Designing a minibinder against FtcR

The target is the response regulatory domain of the flagellar transcriptional regulator FtcR from Brucella abortus.

Target sequence: MIVVVDDRDMVTEGYSSWFGREGITTTGFTPTDFDEWVESVPEQDIMAIEAFLIGECADQHRLPARIRERCKAPVIAVNDRPSLEHTLELFQSGVDDVVRKPVHVREILARINAIR

Starting binder sequence: SFERLLRENLRELRRLYDEFRRAERRGPRAGEEFFERLEREHGPDIADFIDFAYQFDDFGDYLERLLRAQ

Folding the sequences together gives this model.
Amino acid sequence: MIVVVDDRDMVTEGYSSWFGREGITTTGFTPTDFDEWVESVPEQDIMAIEAFLIGECADQHRLPARIRERCKAPVIAVNDRPSLEHTLELFQSGVDDVVRKPVHVREILARINAIR
Amino acid sequence: SFERLLRENLRELRRLYDEFRRAERRGPRAGEEFFERLEREHGPDIADFIDFAYQFDDFGDYLERLLRAQ
Repeated sequence: MIVVVDDRDMVTEGYSSWFGREGITTTGFTPTDFDEWVESVPEQDIMAIEAFLIGECADQHRLPARIRERCKAPVIAVNDRPSLEHTLELFQSGVDDVVRKPVHVREILARINAIR
Repeated sequence: SFERLLRENLRELRRLYDEFRRAERRGPRAGEEFFERLEREHGPDIADFIDFAYQFDDFGDYLERLLRAQ
């Protein structure tokens, strides 16, 4: 299962639909809901997560540390045209990769598998 | 809501997706202007759909296959 974080419900629902066609289950959160979930989710459930995709959202750079406190699954940022400064900030925050739009879902899966 | 939006607006979404792709090919400013118009004229749900769909190079082919299946 892949967890997706984005401010926009259309985006998280879109990931569920599009990854579902590739046989991949996703669960989407807004950043606010994610903060509550990641702190409270049982360990056996979070250890089953295959990867975290973090989209453009408020405080995107703070999410990797919250995830790292709970598990070691890959954390990949998906951004549209990030500046050099923003890209460096994301890597400093602890993401494993920054993927720039447009990107195929199979490329995202390949990057997840390369990190795991 | 993603699936419902897709079912109910398929032809319009295909048109808007193609238009956004063309605007993006002209440059990031043209893409930004088109996206702002999307939000104004079609609302946030359609704009967010198009922004999501843009992430995938083959999304246009998927929309075309759905249209042919109707």

All structures and outcomes here come from comparing computed models, and none is measured.

1. What happens when the binder takes Phe52Leu in helix 3 and Tyr62Lys in helix 4? Result: The pair is predicted to impair binding severely. In the starting design, Phe52 rests against target Val11, Gly14, Tyr15 and Trp18, while Tyr62 meets target Trp18 and Arg21. The variant cannot be placed reliably. Removing two aromatic rings around Trp18 may cost too much nonpolar contact, and the starting design remains the incumbent.

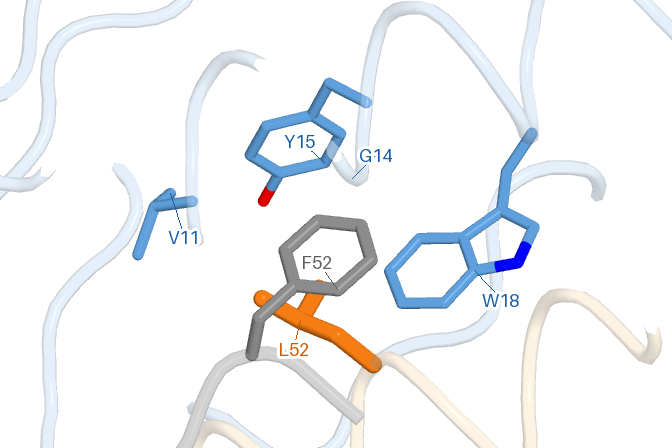
Phe52Leu is shown with target Val11, Gly14, Tyr15 and Trp18, with the old side chain gray, the new one orange and target residues blue. In every panel, a dashed line is a polar contact in that particular model; only those that persist from model to model count as bonds in the text.

2. How do Asp51Gln and Phe52Trp, neighbors in binder helix 3, fare together? Result: They are predicted to destabilize the complex. Asp51 forms salt bridges with target Arg8 and Lys101, which neutral glutamine cannot make, and tryptophan may be too bulky for the site Phe52 fills. Either could be responsible, since the variant's position is uncertain.

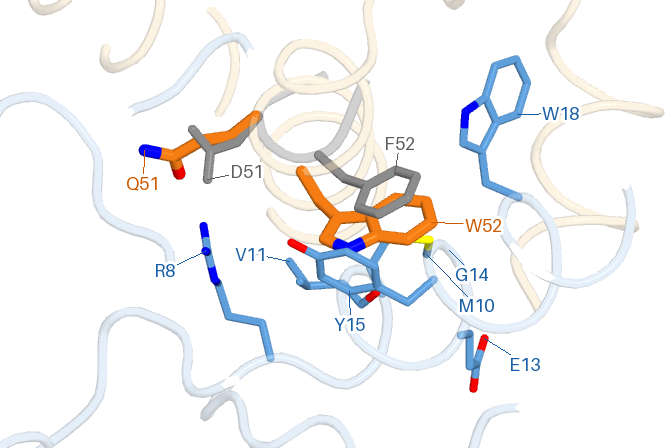
Phe52Trp and Asp51Gln are overlaid on the earlier pose, near target Arg8, Val11, Tyr15 and Trp18.

3. What does Ser1Arg do at the binder's amino terminus? Result: Binding is predicted to be impaired. Ser1 only grazes target Met10 and Glu13. Arginine might seem a good partner for that glutamate, but no dependable arrangement emerges, and the contacts leave the loss unexplained.

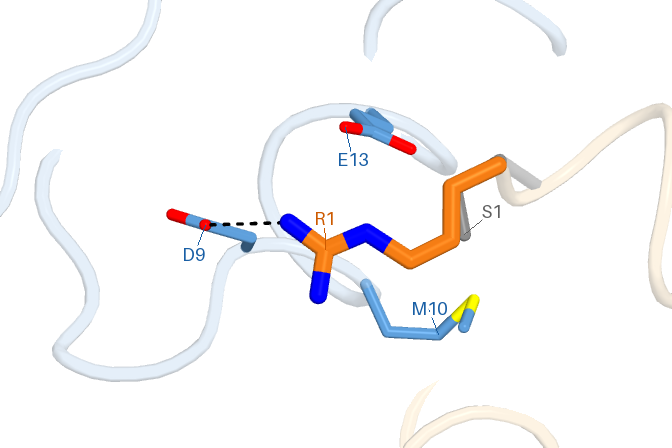
Ser1Arg is shown beside target Asp9, Met10 and Glu13.

4. What follows from Asp58Met, in the loop between binder helices 3 and 4? Result: The substitution is predicted to destabilize the complex greatly. Asp58 lies against target Trp18 and His104 and hydrogen-bonds to the histidine. With methionine the binding mode is unresolved, perhaps because this loop suits a short, charged side chain.

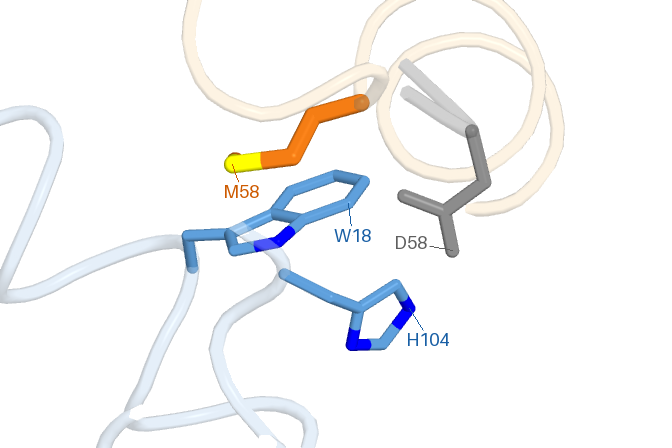
Asp58Met is overlaid on the earlier pose with target Trp18 and His104.

5. How does the binder respond to Phe52Tyr alone? Result: A large impairment of binding is predicted. Tyrosine adds only a hydroxyl, yet the binder no longer docks convincingly. The patch formed by target Val11, Gly14, Tyr15 and Trp18 probably fits phenylalanine closely, with little room for an extra polar group.

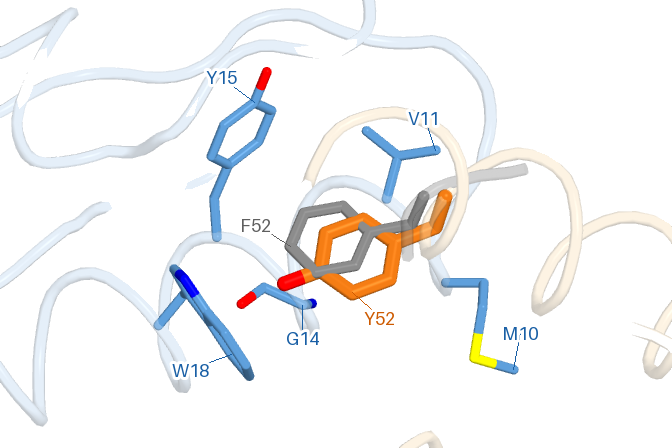
Phe52Tyr is shown among target Met10, Val11, Gly14, Tyr15 and Trp18.

6. What is the effect of Glu24Lys in binder helix 1 with Asp48Ala in helix 3? Result: Together they are predicted to improve binding greatly, and both enter the incumbent. Glu24 had a salt bridge to target Arg81, whereas Lys24 just reaches target Asp80, and binder Pro28 eases away from Arg81. Ala48 keeps the aspartate's contacts with target Arg8 and Met10. A small nonpolar group may suit the methionine better, and lysine may favor the acidic Asp80, but neither substitution is tested alone.

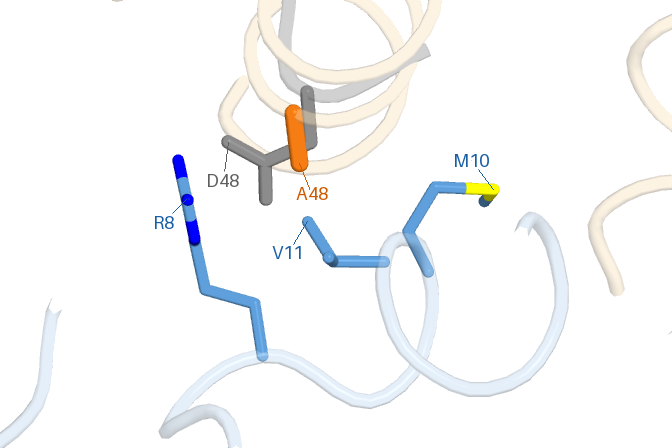
Asp48Ala is shown with target Arg8, Met10 and Val11.

7. What does Asp57Tyr do in the binder loop after helix 3? Result: It is predicted to stabilize the complex and is carried forward. Asp57 touches only target Pro102. Tyr57 spreads across Pro102, Val103 and His104 and forms a backbone-to-backbone hydrogen bond with Val103. Binder Phe56 also gains contact with target Val103, and binder Asp58 with target Trp18. The broad ring plausibly helps seat the two loops against each other.

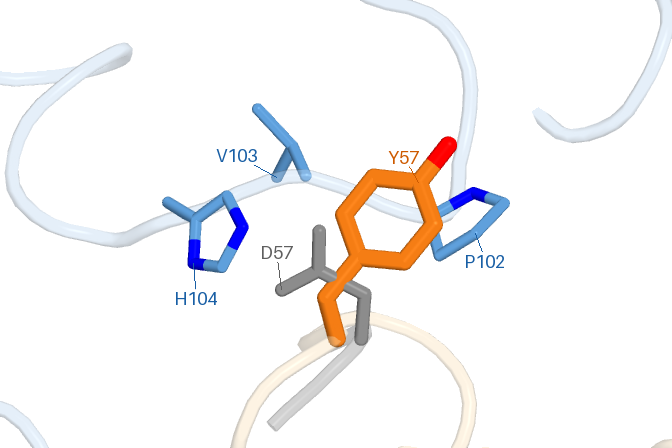
Asp57Tyr is shown with target Pro102, Val103 and His104.

8. How does Ser1Arg behave in this updated incumbent? Result: It is again predicted to impair binding. Where serine made only glancing contact, Arg1 leans on target Met10 and has a backbone hydrogen bond with target Glu13, and binder Asp58 picks up target His104. These gains do not explain the outcome, so added contacts alone are a poor guide.

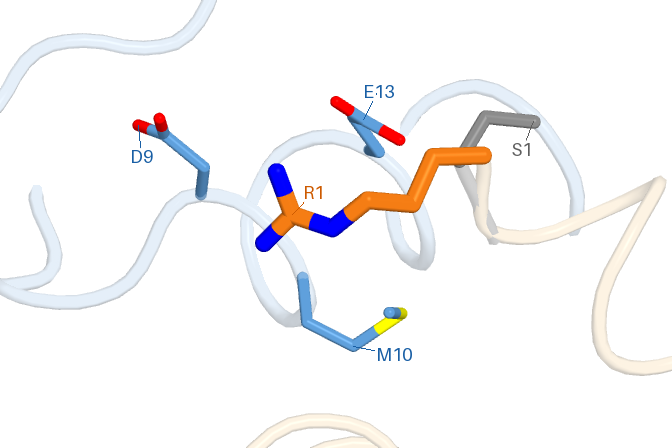
Ser1Arg appears with target Asp9, Met10 and Glu13.

9. What comes of combining Phe2Glu in binder helix 1 with Asp58Gln in the loop? Result: The complex is predicted to be strongly destabilized. Phe2 lies along a target helix, covering Met10, Glu13, Gly14 and Ser17, and Asp58 touches target Trp18. The variant has no trustworthy placement. Glutamate would remove the ring and could repel Glu13, although the loop substitution may also contribute.

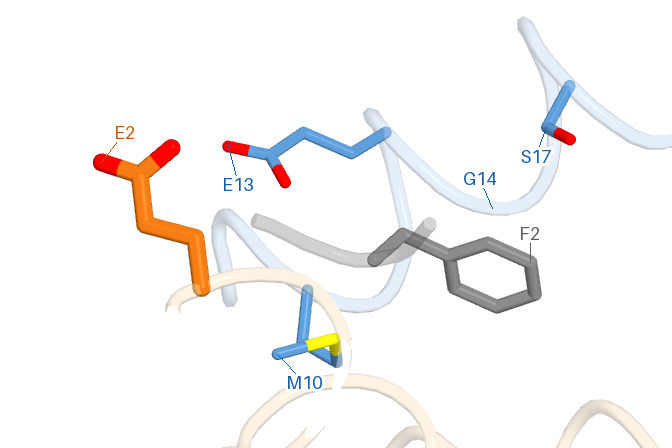
Phe2Glu is overlaid on the earlier pose beside target Met10, Glu13, Gly14 and Ser17.

10. What about Glu3Tyr in binder helix 1 with Phe59Met in helix 4? Result: This pair is predicted to impair binding sharply. In the incumbent, Glu3 hydrogen-bonds to target Ser17 and Phe59 sits against target Trp18. The new contacts cannot be read with confidence, so the cause could be a lost hydrogen bond, lost aromatic packing or both.

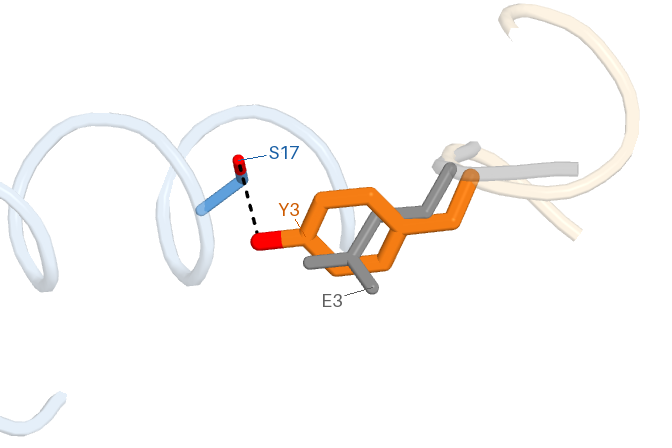
Glu3Tyr is shown next to target Ser17.

11. How do Pro28Arg in binder helix 2 and Asp51Glu in helix 3 affect the complex? Result: They are predicted to destabilize it greatly. Pro28 skims target Arg81 and Asp51 pairs with target Arg8, while the variant finds no clear docking position. Arg28 might repel Arg81, and glutamate, though still acidic, might be too long for the existing salt bridge.

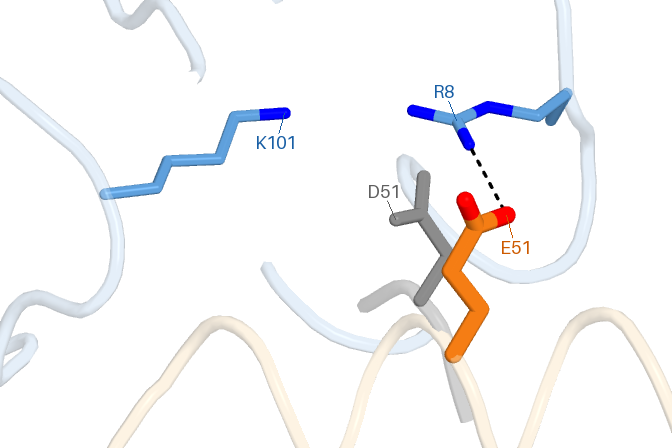
Asp51Glu is shown with target Arg8 and Lys101.

12. What happens with Phe49Ala in binder helix 3? Result: The substitution is predicted to impair binding. Phe49 presses against target Met10, which alanine scarcely reaches. The methionine appears to need a large nonpolar partner at this position, even though alanine serves at neighboring binder position 48.

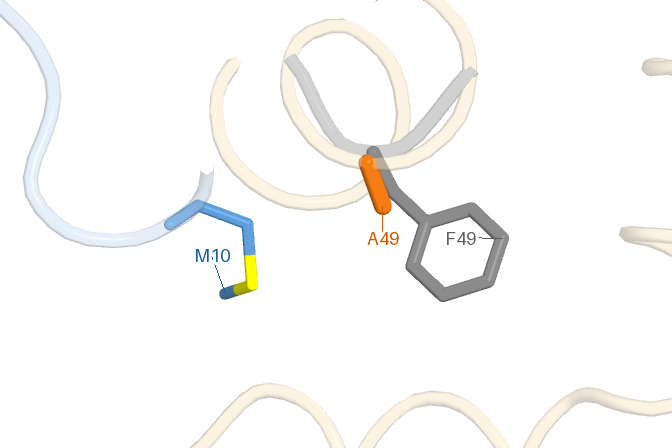
Phe49Ala is shown beside target Met10.

13. What do Leu10Pro in binder helix 1 and Tyr57Asp in the loop do together? Result: Strong destabilization of the complex is predicted. Asp57 loses the tyrosine's contacts with target Pro102, Val103 and His104, including the backbone hydrogen bond. New contacts from binder Asp51 to target Lys101 and binder Phe56 to target His104 do not compensate. Reversing round 7 probably accounts for part of the loss. Neither residue at binder position 10 steadily touches the target, but proline could disrupt the helix.

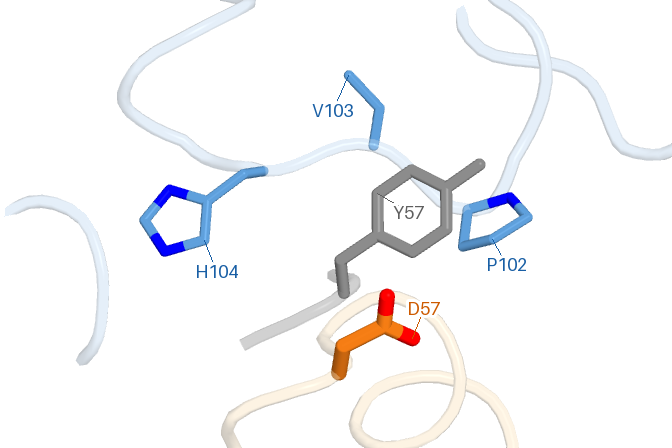
Tyr57Asp is shown with target Pro102, Val103 and His104.

14. How does Gln55Asn, at the end of binder helix 3, fare? Result: It is predicted to impair binding severely. Gln55 hydrogen-bonds to target Tyr15, rests on Lys101 and pairs its backbone with that of Val103. Asparagine holds the same amide closer to the backbone, possibly an awkward fit, but the modelled complex is too uncertain to show why.

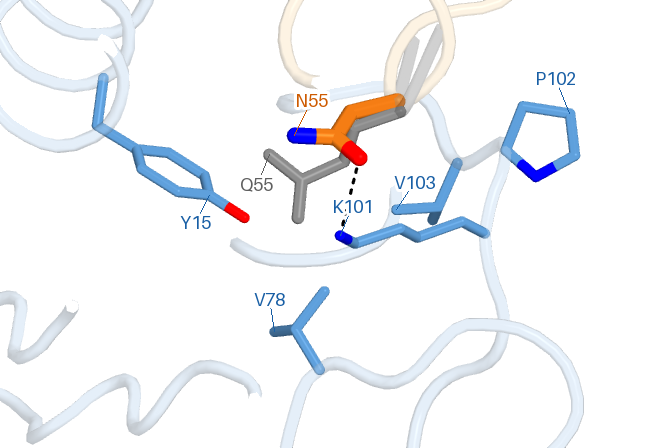
Gln55Asn is shown among target Tyr15, Val78, Lys101, Pro102 and Val103.

15. What follows when the binder loop takes Phe56Asn and Asp58Gly? Result: The pair is predicted to destabilize the complex markedly. Phe56 nestles among target Tyr15, Trp18, Phe19, Val103 and Val105, and Asp58 also touches Trp18. The variant cannot be positioned reliably. Asparagine is probably a poor match for this hydrophobic cluster, and glycine may loosen the loop.

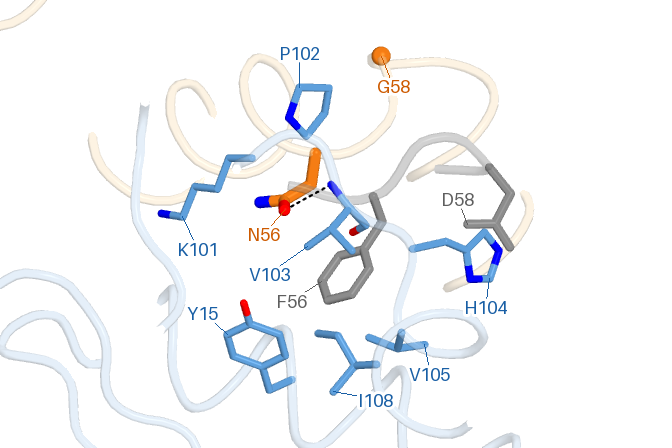
Phe56Asn and Asp58Gly are shown near target Tyr15, Val103, His104, Val105 and Ile108.

16. What is the effect of Asp51Ile alone in binder helix 3? Result: Binding is predicted to be greatly impaired. The salt bridge to target Arg8 disappears, and isoleucine lies against target Asp80 instead. A nonpolar side chain seems ill suited to these charged neighbors, and rounds 2 and 11 are also consistent with a preference for aspartate.

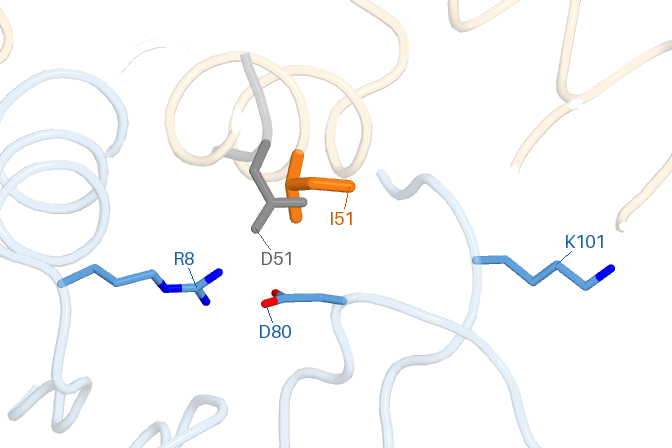
Asp51Ile is shown with target Arg8, Asp80 and Lys101.

17. What does Gln55Ser do at the end of binder helix 3? Result: It is predicted to improve binding and joins the incumbent. Serine gives up the hydrogen bond to target Tyr15 but keeps the contact with Lys101 and the backbone bond to Val103. The Tyr15 bond thus looks dispensable, and its loss alone is unlikely to explain round 14. Serine may simply fit beside the target loop more easily than either amide.

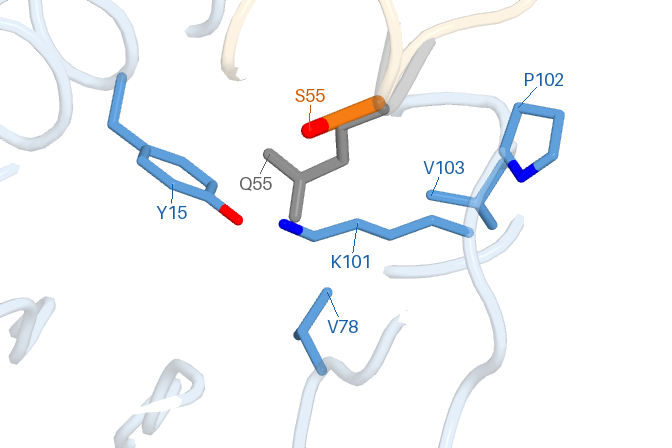
Gln55Ser is shown among target Tyr15, Val78, Lys101, Pro102 and Val103.

18. How does the binder fare with Phe52Leu by itself? Result: The substitution is predicted to destabilize the complex. Leucine retains contact with target Val11, Gly14 and Tyr15 but falls short of Trp18. Together with round 5, this suggests that the site favors both the reach and the nonpolar character of phenylalanine.

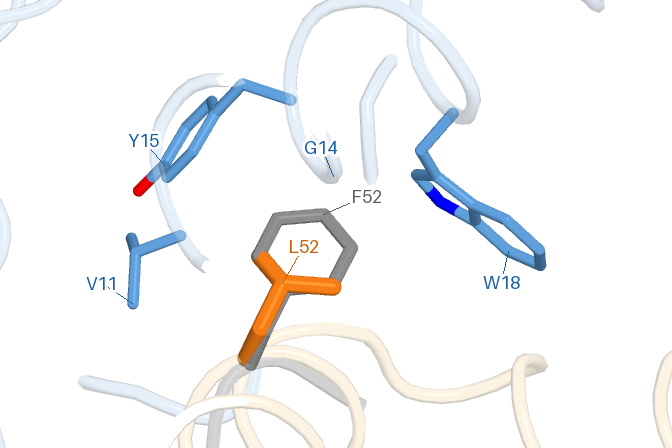
Phe52Leu appears with target Val11, Gly14, Tyr15 and Trp18.

The best design is the incumbent from round 17, carrying Glu24Lys, Asp48Ala, Gln55Ser and Asp57Tyr. It is predicted to bind far better than the start, with a confidently modelled interface in which binder Lys24 now forms a salt bridge with target Asp80.

Final binder sequence: SFERLLRENLRELRRLYDEFRRAKRRGPRAGEEFFERLEREHGPDIAAFIDFAYSFYDFGDYLERLLRAQ

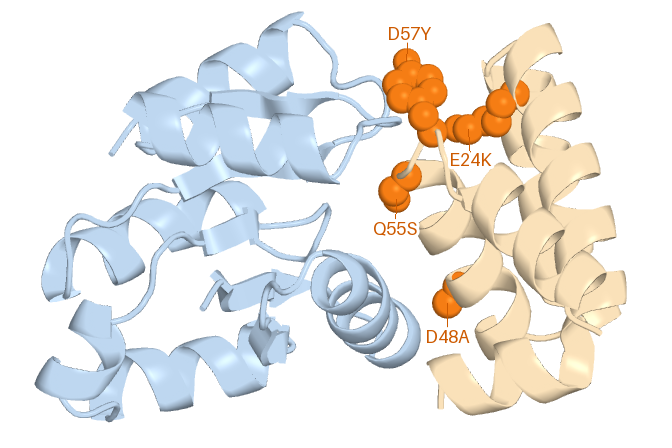
The final complex is shown with the target pale blue, the binder pale orange and the side chains that differ from the start as orange spheres.

The predictions favor a binder that covers the target helix from Met10 to Trp18 with aromatic side chains. The clearest cases are binder Phe52, which reaches target Trp18, and binder Phe49 against target Met10. Binder Phe2, Phe56, Phe59 and Tyr62 extend this surface, although they are only tested in paired substitutions. Along the target loop from Lys101 to His104, the models prefer a small serine at binder position 55 and a broad tyrosine at 57, both with backbone bonds to target Val103. They also favor aspartate at binder positions 51, facing target Arg8, and 58, near target His104, along with the combination of Lys24 and Ala48.

In the binder, the predictions argue against shrinking the interface rings, adding a hydroxyl to Phe52 or making Asp51 or Asp58 nonpolar. They also disfavor asparagine at position 55, arginine at position 1 and probably proline within helix 1.